Q: The target is a Schlafen AlbA-2 domain-containing protein from unclassified Lachnospiraceae, and the binder is a nanobody of 125 residues. Both are numbered sequentially along the chains given here.
Target sequence: MIPIKIETLLEGRKVERNRIEYKEGFNPSEIVHTICGYANDIAGVDGGYLVIGVKTENGRPVLPPIGVPDELLDDIQLKIFQYCNKIEPRYIPKIEIVEYQGVNLVYLKCAAGDAGPYQAPVDVYSKKEAGKELDRTMKYWIRQHHLR
Starting nanobody: QVQLQESGGGTVQPGGSLKLSCSAAPEYYGDFNSFGWFRQAPGQEREFVAGILLFSGKTYYADSVKGRFTISRDNAMNAVYLQMNSVKAEDTAVYYCAASLDIPEEFPEEEYNYWGQGTQVTVSS

Backbone model:
Amino acid sequence: MIPIKIETLLEGRKVERNRIEYKEGFNPSEIVHTICGYANDIAGVDGGYLVIGVKTENGRPVLPPIGVPDELLDDIQLKIFQYCNKIEPRYIPKIEIVEYQGVNLVYLKCAAGDAGPYQAPVDVYSKKEAGKELDRTMKYWIRQHHLR
Amino acid sequence: QVQLQESGGGTVQPGGSLKLSCSAAPEYYGDFNSFGWFRQAPGQEREFVAGILLFSGKTYYADSVKGRFTISRDNAMNAVYLQMNSVKAEDTAVYYCAASLDIPEEFPEEEYNYWGQGTQVTVSS
């Protein structure tokens, strides 16, 4: 996968919408499902990109981005590696910290996997949420404009 | 189990100040996208007091506490605080720290899946 500059992902429209995802915060299950879907690459476009620290409105990134607090950068990177271990077969995206407009972003480059198909559990946490059972069902996650 | 632990509750005189703390388990703190303080007086429903988004640090306040209470976070200590100033008798309640893996549009109680056990604040002369 050829890296795309962060400016292109945030400022341009050269990347198809199903190839780019923006997240304001870090939700482990959502992040892992997106990574798994890029790895499966059902559309045959060599995966996609995920940028953490960016709010969306109407499907578009809000600029300037809010960023990721410096104190959380190491923890988030470690957790991405740890939670991606739940993807079967094993898949780890390329992770980069990028500075943009005075804030740091976590930029994931998720190339199409070569050992697919890939699956991941519905809930990637190892601990229960209050009042909720964890769903460990393994599923094949995919990227389409809308999955039904 | 993830546990949110409140501390700092107690008795305070009207017009006084009190600081509440909420500690989150280190393995979950960075996964929480928002924290909230809620309170429940006897015979009342639990109500939103203040909220903070983990990444942006943006804060939100119920009208009844705006200008008197300040929510803050310390990402290095995995903690969230509620500074209560100019307290009033109607601030007497059990205060709960809550956390969400999501960023709610509003701060509805239903969006919070992680709760502390609560800490009592009593405002009395």
How does the starting design sit, and how firm is the evidence?

A: Everything here, poses and outcomes alike, comes from computer prediction and not from experiment, so whether any of these designs really binds is unknown. In the model, all three CDR loops meet a surface built from target helices and loops. In CDR2, the binder's Phe55 lies against a largely nonpolar patch that includes the target's Val68, Pro69, Leu72 and Ile76. In CDR1, Asp31 forms a salt bridge with target Lys79 and a hydrogen bond to Tyr83, while Tyr29 rests on Leu72. In CDR3, Leu101 contacts Tyr125, Asp102 hydrogen-bonds to Asn27, and Tyr114 lies against Glu129. This design is the first current lead.

Q: Trial 1 makes two substitutions: tyrosine 29 to valine in CDR1 and tyrosine 114 to leucine in CDR3. Is binding to the target diminished in the double variant?

A: Yes, it is predicted to be diminished, and the starting design stays the current lead. There, Tyr29 rests on target Leu72 and Tyr114 on target Glu129. The variant's placement is too uncertain to read new contacts for either residue. Both substitutions swap an aromatic ring for a smaller aliphatic chain, which may leave less surface to cover the target, but the trial cannot say which one matters more.

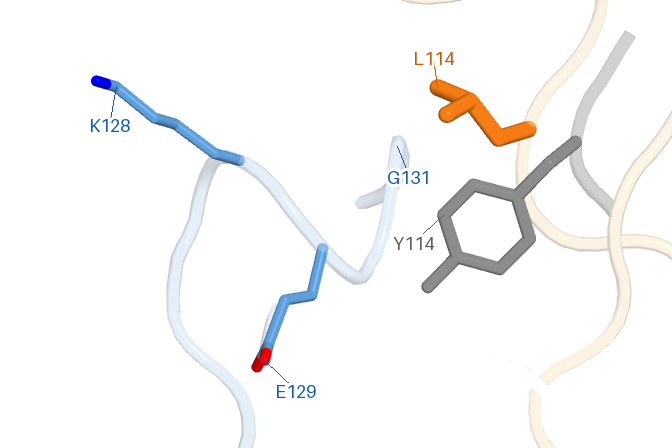
Close-up of tyrosine 114 to leucine, with the old side chain gray, the new one orange and target residues Lys128, Glu129 and Gly131 blue. In every panel, a dashed line is a polar contact in that particular model; the discussion ignores those that don't recur across predictions.

Q: Trial 2 is a single substitution in CDR2, leucine 54 to tryptophan. Can it be regarded as beneficial for engagement of the target?

A: No, it is predicted to be detrimental, so the current lead is unchanged. Leu54 sits against target Leu72, a contact between two aliphatic side chains. With tryptophan the model finds no placement it can trust. A plausible reason is size: the much bulkier ring system may not fit where leucine does.

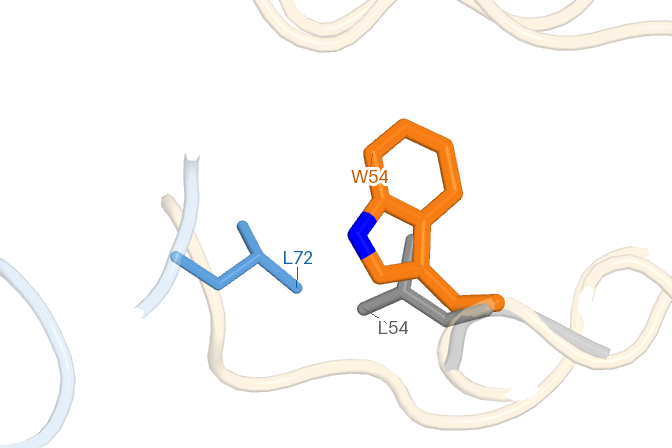
Close-up of leucine 54 to tryptophan, laid onto the earlier design's pose, near target Leu72.

Q: Trial 3 returns to CDR3 with tyrosine 114 to histidine alone. Does binding survive the substitution intact?

A: No, it is predicted to weaken, and Tyr114 stays in the current lead. Tyr114 lies against target Glu129, whereas the histidine cannot be placed with confidence. Histidine is still aromatic, so a ring by itself does not seem to be enough here; its smaller, more polar ring may simply cover the surface less well.

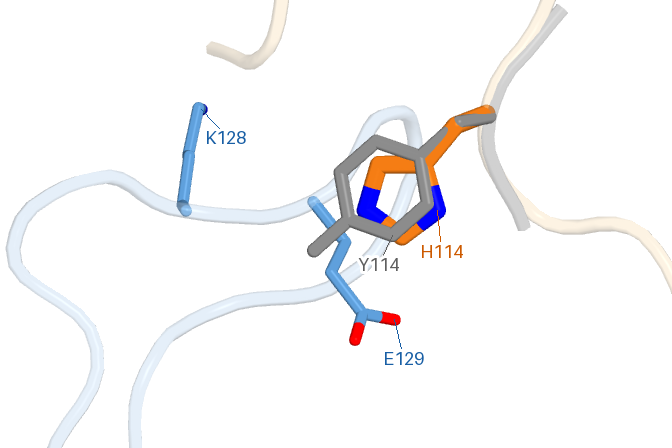
Close-up of tyrosine 114 to histidine, with target residues Lys128 and Glu129.

Q: Trial 4 pairs aspartate 31 to asparagine in CDR1 with tyrosine 114 to phenylalanine in CDR3. Is binding diminished in this variant?

A: No; it is predicted to be enhanced, and both substitutions carry forward into a new current lead. Asp31 had a salt bridge with target Lys79, a hydrogen bond to Tyr83, and contacts with Phe26 and Pro28. Asn31 gives up the salt bridge but hydrogen-bonds to Lys79, Tyr83 and Glu129. Phe114 keeps the contact with Glu129 and adds Ala130 and Gly131. Losing a negative charge close to acidic Glu129 may help, though the two changes came together and their shares cannot be separated.

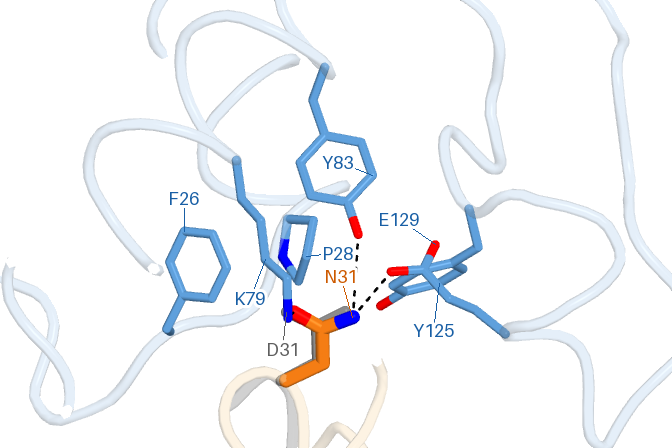
Close-up of aspartate 31 to asparagine, with target residues including Lys79, Tyr83 and Glu129.

Q: Trial 5 reverses a charge in CDR3: aspartate 102 to lysine. Can this be regarded as beneficial for engagement of the target?

A: No, it is predicted to be inconsequential, and the current lead keeps Asp102. The aspartate hydrogen-bonds to target Asn27 but lies near Glu30, which carries the same charge. Lysine loses the hydrogen bond and makes only slight contact with Asn27. Relief from the like charge may offset that loss.

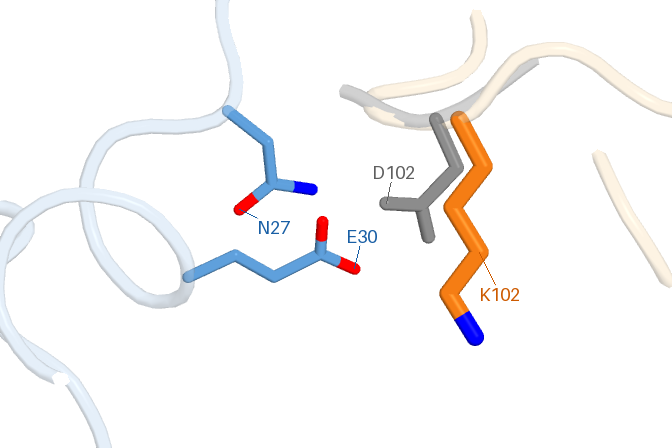
Close-up of aspartate 102 to lysine, with target residues Asn27 and Glu30.

Q: Trial 6 puts a large side chain into CDR1, glycine 30 to phenylalanine. Does binding survive it intact?

A: No, it is predicted to weaken, so Gly30 remains in the current lead. Gly30 only grazes target Phe26, Leu72, Asp75 and Lys79. The phenylalanine has no reliable modelled position, so its contacts are unknown. The likeliest reading is that so large a ring is hard to accommodate at this spot.

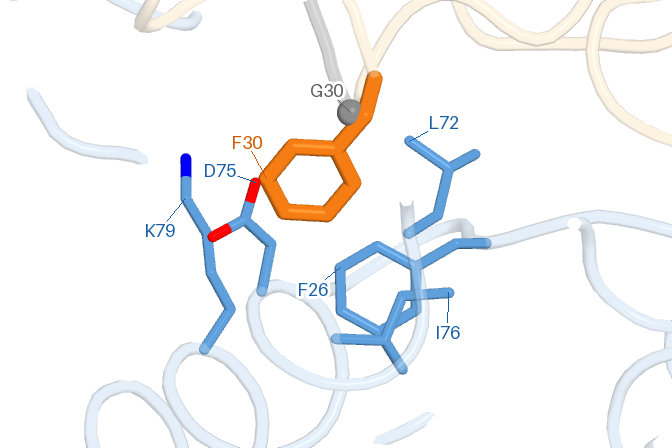
Close-up of glycine 30 to phenylalanine, with target residues Phe26, Leu72, Asp75, Ile76 and Lys79.

Q: Trial 7 combines phenylalanine 55 to tyrosine in CDR2 with asparagine 113 to aspartate in CDR3. Is binding diminished in the double variant?

A: Yes, it is predicted to be diminished, and neither substitution is kept. Tyr55 touches the same target residues as Phe55 did: Gly25, Val68, Pro69, Leu72 and Ile76. Asn113 makes only light contact with Gly131 and Lys132, while Asp113 gains a salt bridge with Lys132. The listed contacts therefore do not explain the loss, and the pairing leaves open which change is responsible.

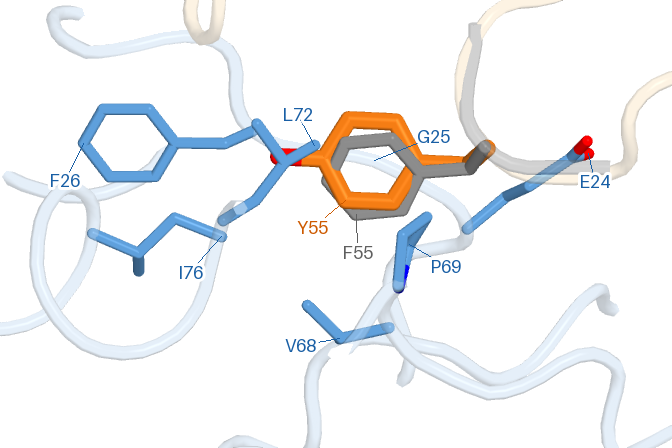
Close-up of phenylalanine 55 to tyrosine, with target residues including Gly25, Val68, Pro69, Leu72 and Ile76.

Q: Trial 8 joins glycine 30 to valine in CDR1 with isoleucine 103 to asparagine in CDR3. Can the pair be regarded as beneficial for engagement of the target?

A: Yes, it is predicted to be beneficial, and both substitutions enter the new current lead. Where Gly30 made only slight contact, Val30 rests against target Phe26, Leu72, Asp75, Ile76 and Lys79. Ile103 lay against Glu24; Asn103 hydrogen-bonds to it instead. A modest nonpolar side chain at 30 and a polar partner for acidic Glu24 both make chemical sense, but the credit cannot be divided between them.

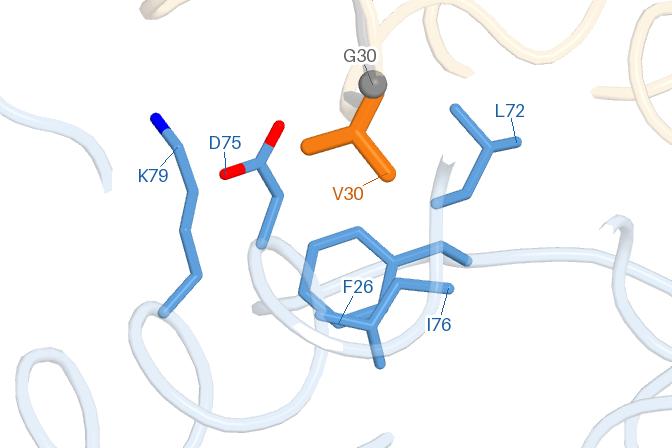
Close-up of glycine 30 to valine, with target residues Phe26, Leu72, Asp75, Ile76 and Lys79.

Q: Trial 9 changes two residues of the current lead: asparagine 31 to methionine in CDR1 and phenylalanine 114 to leucine in CDR3. Does binding survive intact?

A: No, it is predicted to weaken greatly, and the current lead stands. Asn31 hydrogen-bonds to target Lys79 and Tyr83, and Phe114 covers Glu129, Ala130 and Gly131. Neither replacement has a dependable pose. Methionine's side chain cannot offer the amide's hydrogen bonds, which may account for part of the loss, but the leucine changed at the same time.

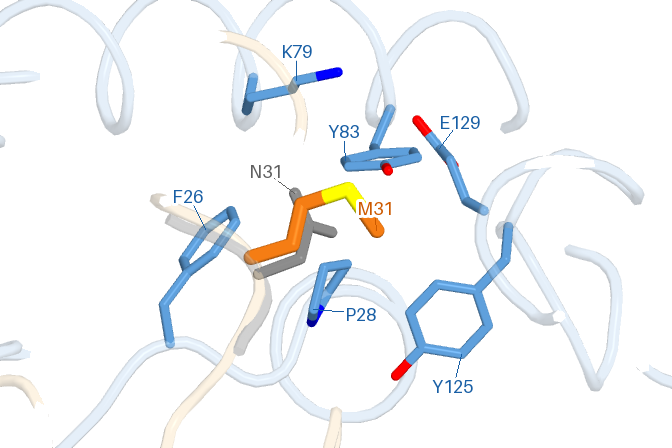
Close-up of asparagine 31 to methionine, with target residues including Phe26, Lys79, Tyr83 and Glu129.

Q: Trial 10 pairs tyrosine 28 to arginine in CDR1 with phenylalanine 55 to valine in CDR2. Is binding diminished in this variant?

A: Yes, it is predicted to be greatly diminished, and the current lead keeps both aromatics. Tyr28 lies against target Lys128 and Glu129, and Phe55 reaches Gly25, Phe26, Val68, Pro69, Leu72 and Ile76. The model cannot settle on a position for either new residue. Valine is much smaller than phenylalanine and may fill the nonpolar patch poorly, yet the arginine, a positive charge arriving near Lys128, could also contribute.

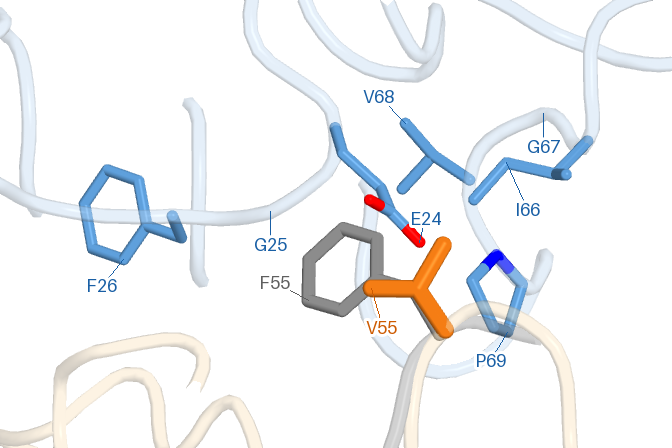
Close-up of phenylalanine 55 to valine, laid onto the earlier design's pose, with target residues including Gly25, Phe26, Val68 and Pro69.

Q: Trial 11 is leucine 53 to tyrosine in CDR2. Can it be regarded as beneficial for engagement of the target?

A: Yes, it is predicted to be beneficial, and Tyr53 joins the new current lead. Neither the leucine nor the tyrosine holds a steady contact with the target, so the interface offers no explanation. Any benefit would have to be indirect, and the prediction does not show how.

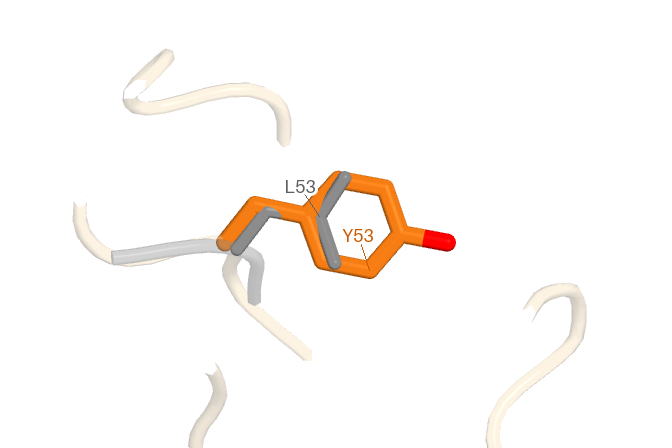
Close-up of leucine 53 to tyrosine, with no target residue near enough to be drawn.

Q: Trial 12 is asparagine 113 to histidine in CDR3, on its own. Does binding survive the substitution intact?

A: Yes, it is predicted to be essentially intact, though no better, so the current lead keeps Asn113. The asparagine only brushes target Gly131, while the histidine rests against it more fully. That extra contact may count for little because glycine has no side chain to engage.

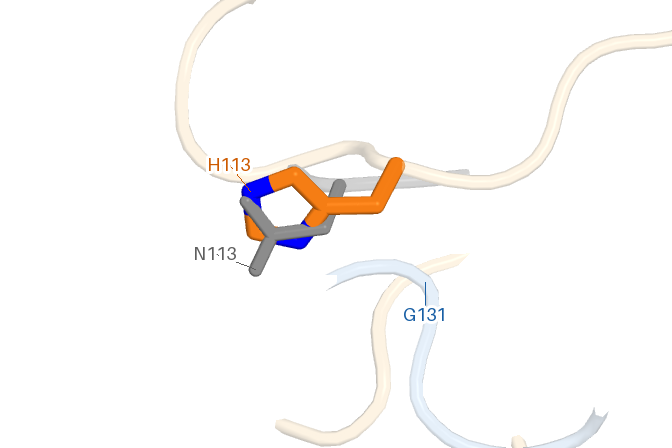
Close-up of asparagine 113 to histidine, with target residue Gly131.

Q: Trial 13 trims a CDR3 side chain slightly: leucine 101 to valine. Is binding diminished?

A: Yes, it is predicted to be greatly diminished, and Leu101 stays in the current lead. Both side chains lie against target Tyr125, and the valine variant even shows a hydrogen bond from the binder's backbone to Asn27. The contacts do not explain so large a drop. Valine's shorter side chain may fill the space less well, but that is only an inference.

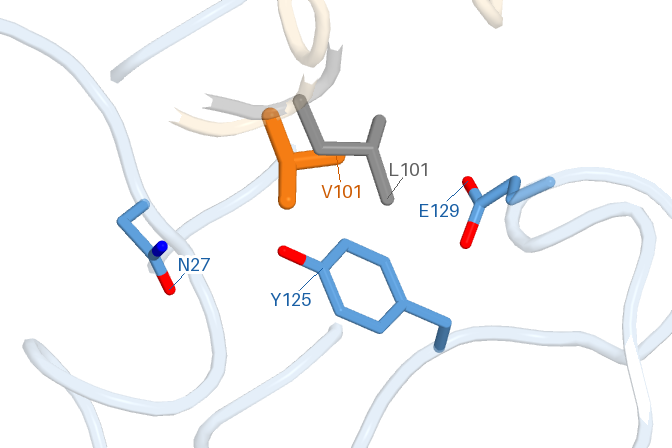
Close-up of leucine 101 to valine, with target residues Asn27, Tyr125 and Glu129.

Q: Trial 14 brings together tyrosine 29 to threonine in CDR1 and asparagine 113 to glutamine in CDR3. Can the pair be regarded as beneficial for engagement of the target?

A: No, it is predicted to be strongly detrimental, and the current lead is unchanged. Tyr29 covers target Leu72, but Thr29 keeps no steady contact. Gln113 likewise loses the light touch Asn113 had on Gly131, and nearby Val30 loses its contact with Asp75. Small, polar threonine seems a poor substitute for an aromatic ring against leucine, though glutamine's share is unresolved.

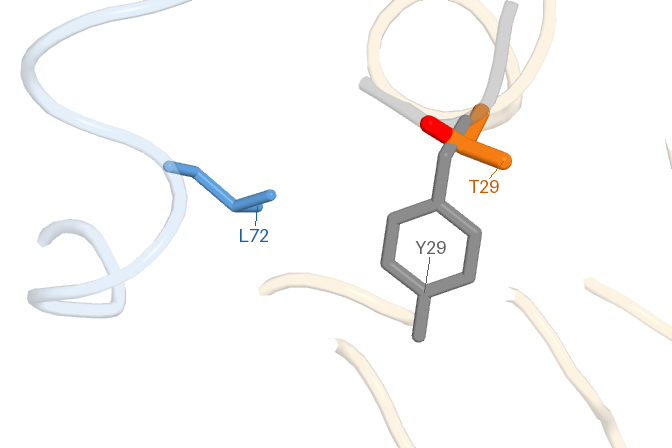
Close-up of tyrosine 29 to threonine, with target residue Leu72.

Q: Trial 15 alters neighbours in CDR2: leucine 54 to histidine and phenylalanine 55 to leucine. Does binding survive intact?

A: No, it is predicted to weaken greatly, and both original residues stay in the current lead. Leu54 contacts target Leu72, and Phe55 spans Gly25, Phe26, Val68, Pro69, Leu72 and Ile76. No trustworthy pose emerges for the replacements. A polar histidine facing leucine and the loss of the ring at 55 are both reasonable suspects, and the trial does not separate them.

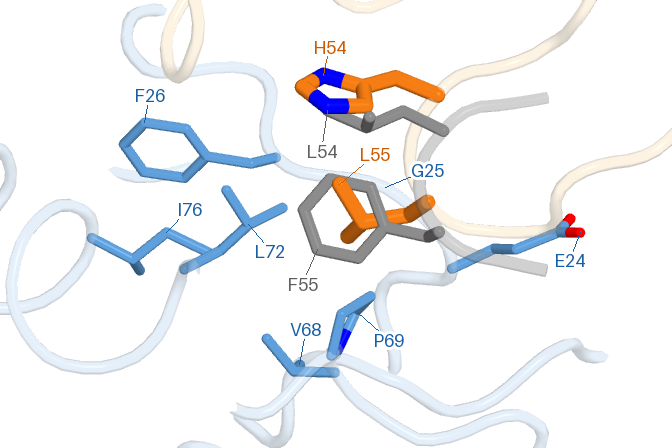
Close-up of leucine 54 to histidine and phenylalanine 55 to leucine, with target residues including Gly25, Phe26, Val68, Pro69, Leu72 and Ile76.

Q: Trial 16 combines phenylalanine 32 to leucine in CDR1 with phenylalanine 55 to tyrosine in CDR2. Is binding diminished in this variant?

A: No; it is predicted to be enhanced, and both substitutions are carried into the current lead. Residue 32 has no steady target contact before or after. Tyr55 keeps Gly25, Phe26, Pro69, Leu72 and Ile76 but loses Val68. Elsewhere, framework Val2 gains a backbone-to-backbone hydrogen bond with target Lys128 and a contact with Glu129, while Asn31 loses its hydrogen bond to Lys79 and Phe114 its contact with Glu129. The gains at Val2 may outweigh those losses, but neither substitution can be credited alone.

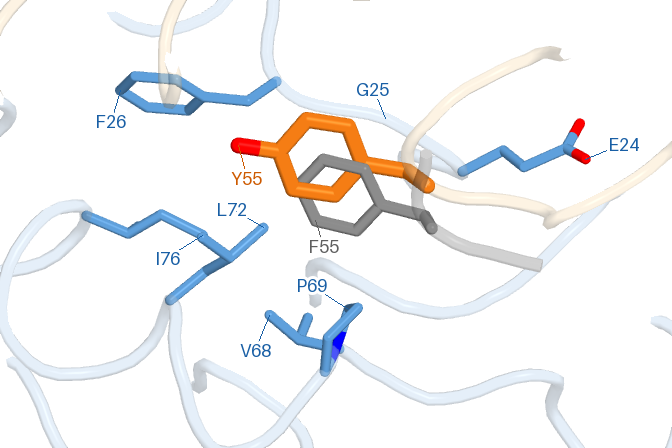
Close-up of phenylalanine 55 to tyrosine, with target residues including Gly25, Phe26, Val68, Pro69, Leu72 and Ile76.

Q: Which design is best overall, and how does it differ from the start?

A: The variant from trial 16 is the overall best, predicted to be far better than the starting design, with moderate confidence in its modelled interface. It carries Val30, Asn31, Leu32, Tyr53, Tyr55, Asn103 and Phe114.
Final nanobody: QVQLQESGGGTVQPGGSLKLSCSAAPEYYVNLNSFGWFRQAPGQEREFVAGIYLYSGKTYYADSVKGRFTISRDNAMNAVYLQMNSVKAEDTAVYYCAASLDNPEEFPEEEYNFWGQGTQVTVSS

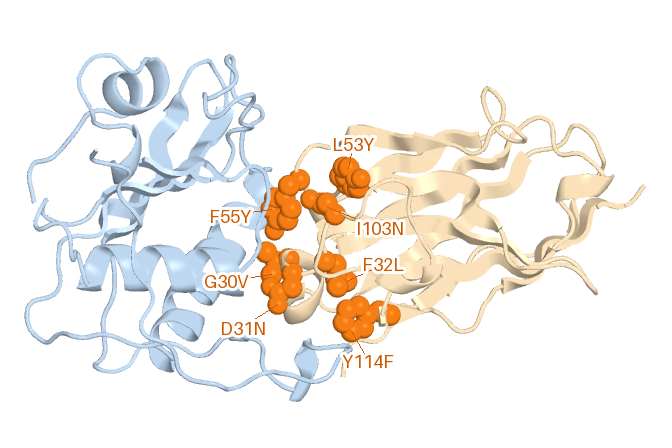
The whole final complex, with the target pale blue, the binder pale orange and the side chains that differ from the start shown as orange spheres.

Q: What, then, does this target want from a binder?

A: The predictions favor a large aromatic at binder position 55, over the patch around target Pro69, Leu72 and Ile76. Phenylalanine and tyrosine both appear in leading designs, while valine and leucine appear only in much weaker double variants. Beside it, they favor leucine at 54 and tyrosine at 29, both against Leu72; tryptophan at 54 fares worse by itself, while the evidence at 29 comes only from paired changes.

At 30, a modest nonpolar side chain such as valine looks suitable and phenylalanine too large. At 31, asparagine suits the polar surroundings of Lys79 and Tyr83, though it was never tested alone. At 101, leucine is strongly preferred to valine. At 114, phenylalanine appears in every improved design; histidine alone is worse than tyrosine, and leucine features only in losing pairs.

Positions 102 and 113 look more forgiving, since lysine at 102 and histidine at 113 each change little. What to avoid, on these predictions, is shrinking the side chains that cover the nonpolar patch, forcing bulk in at 30 or 54, and assuming that an added contact or salt bridge must bring a gain. The benefit of tyrosine at 53 is a reminder that some predicted effects have no visible cause at the interface.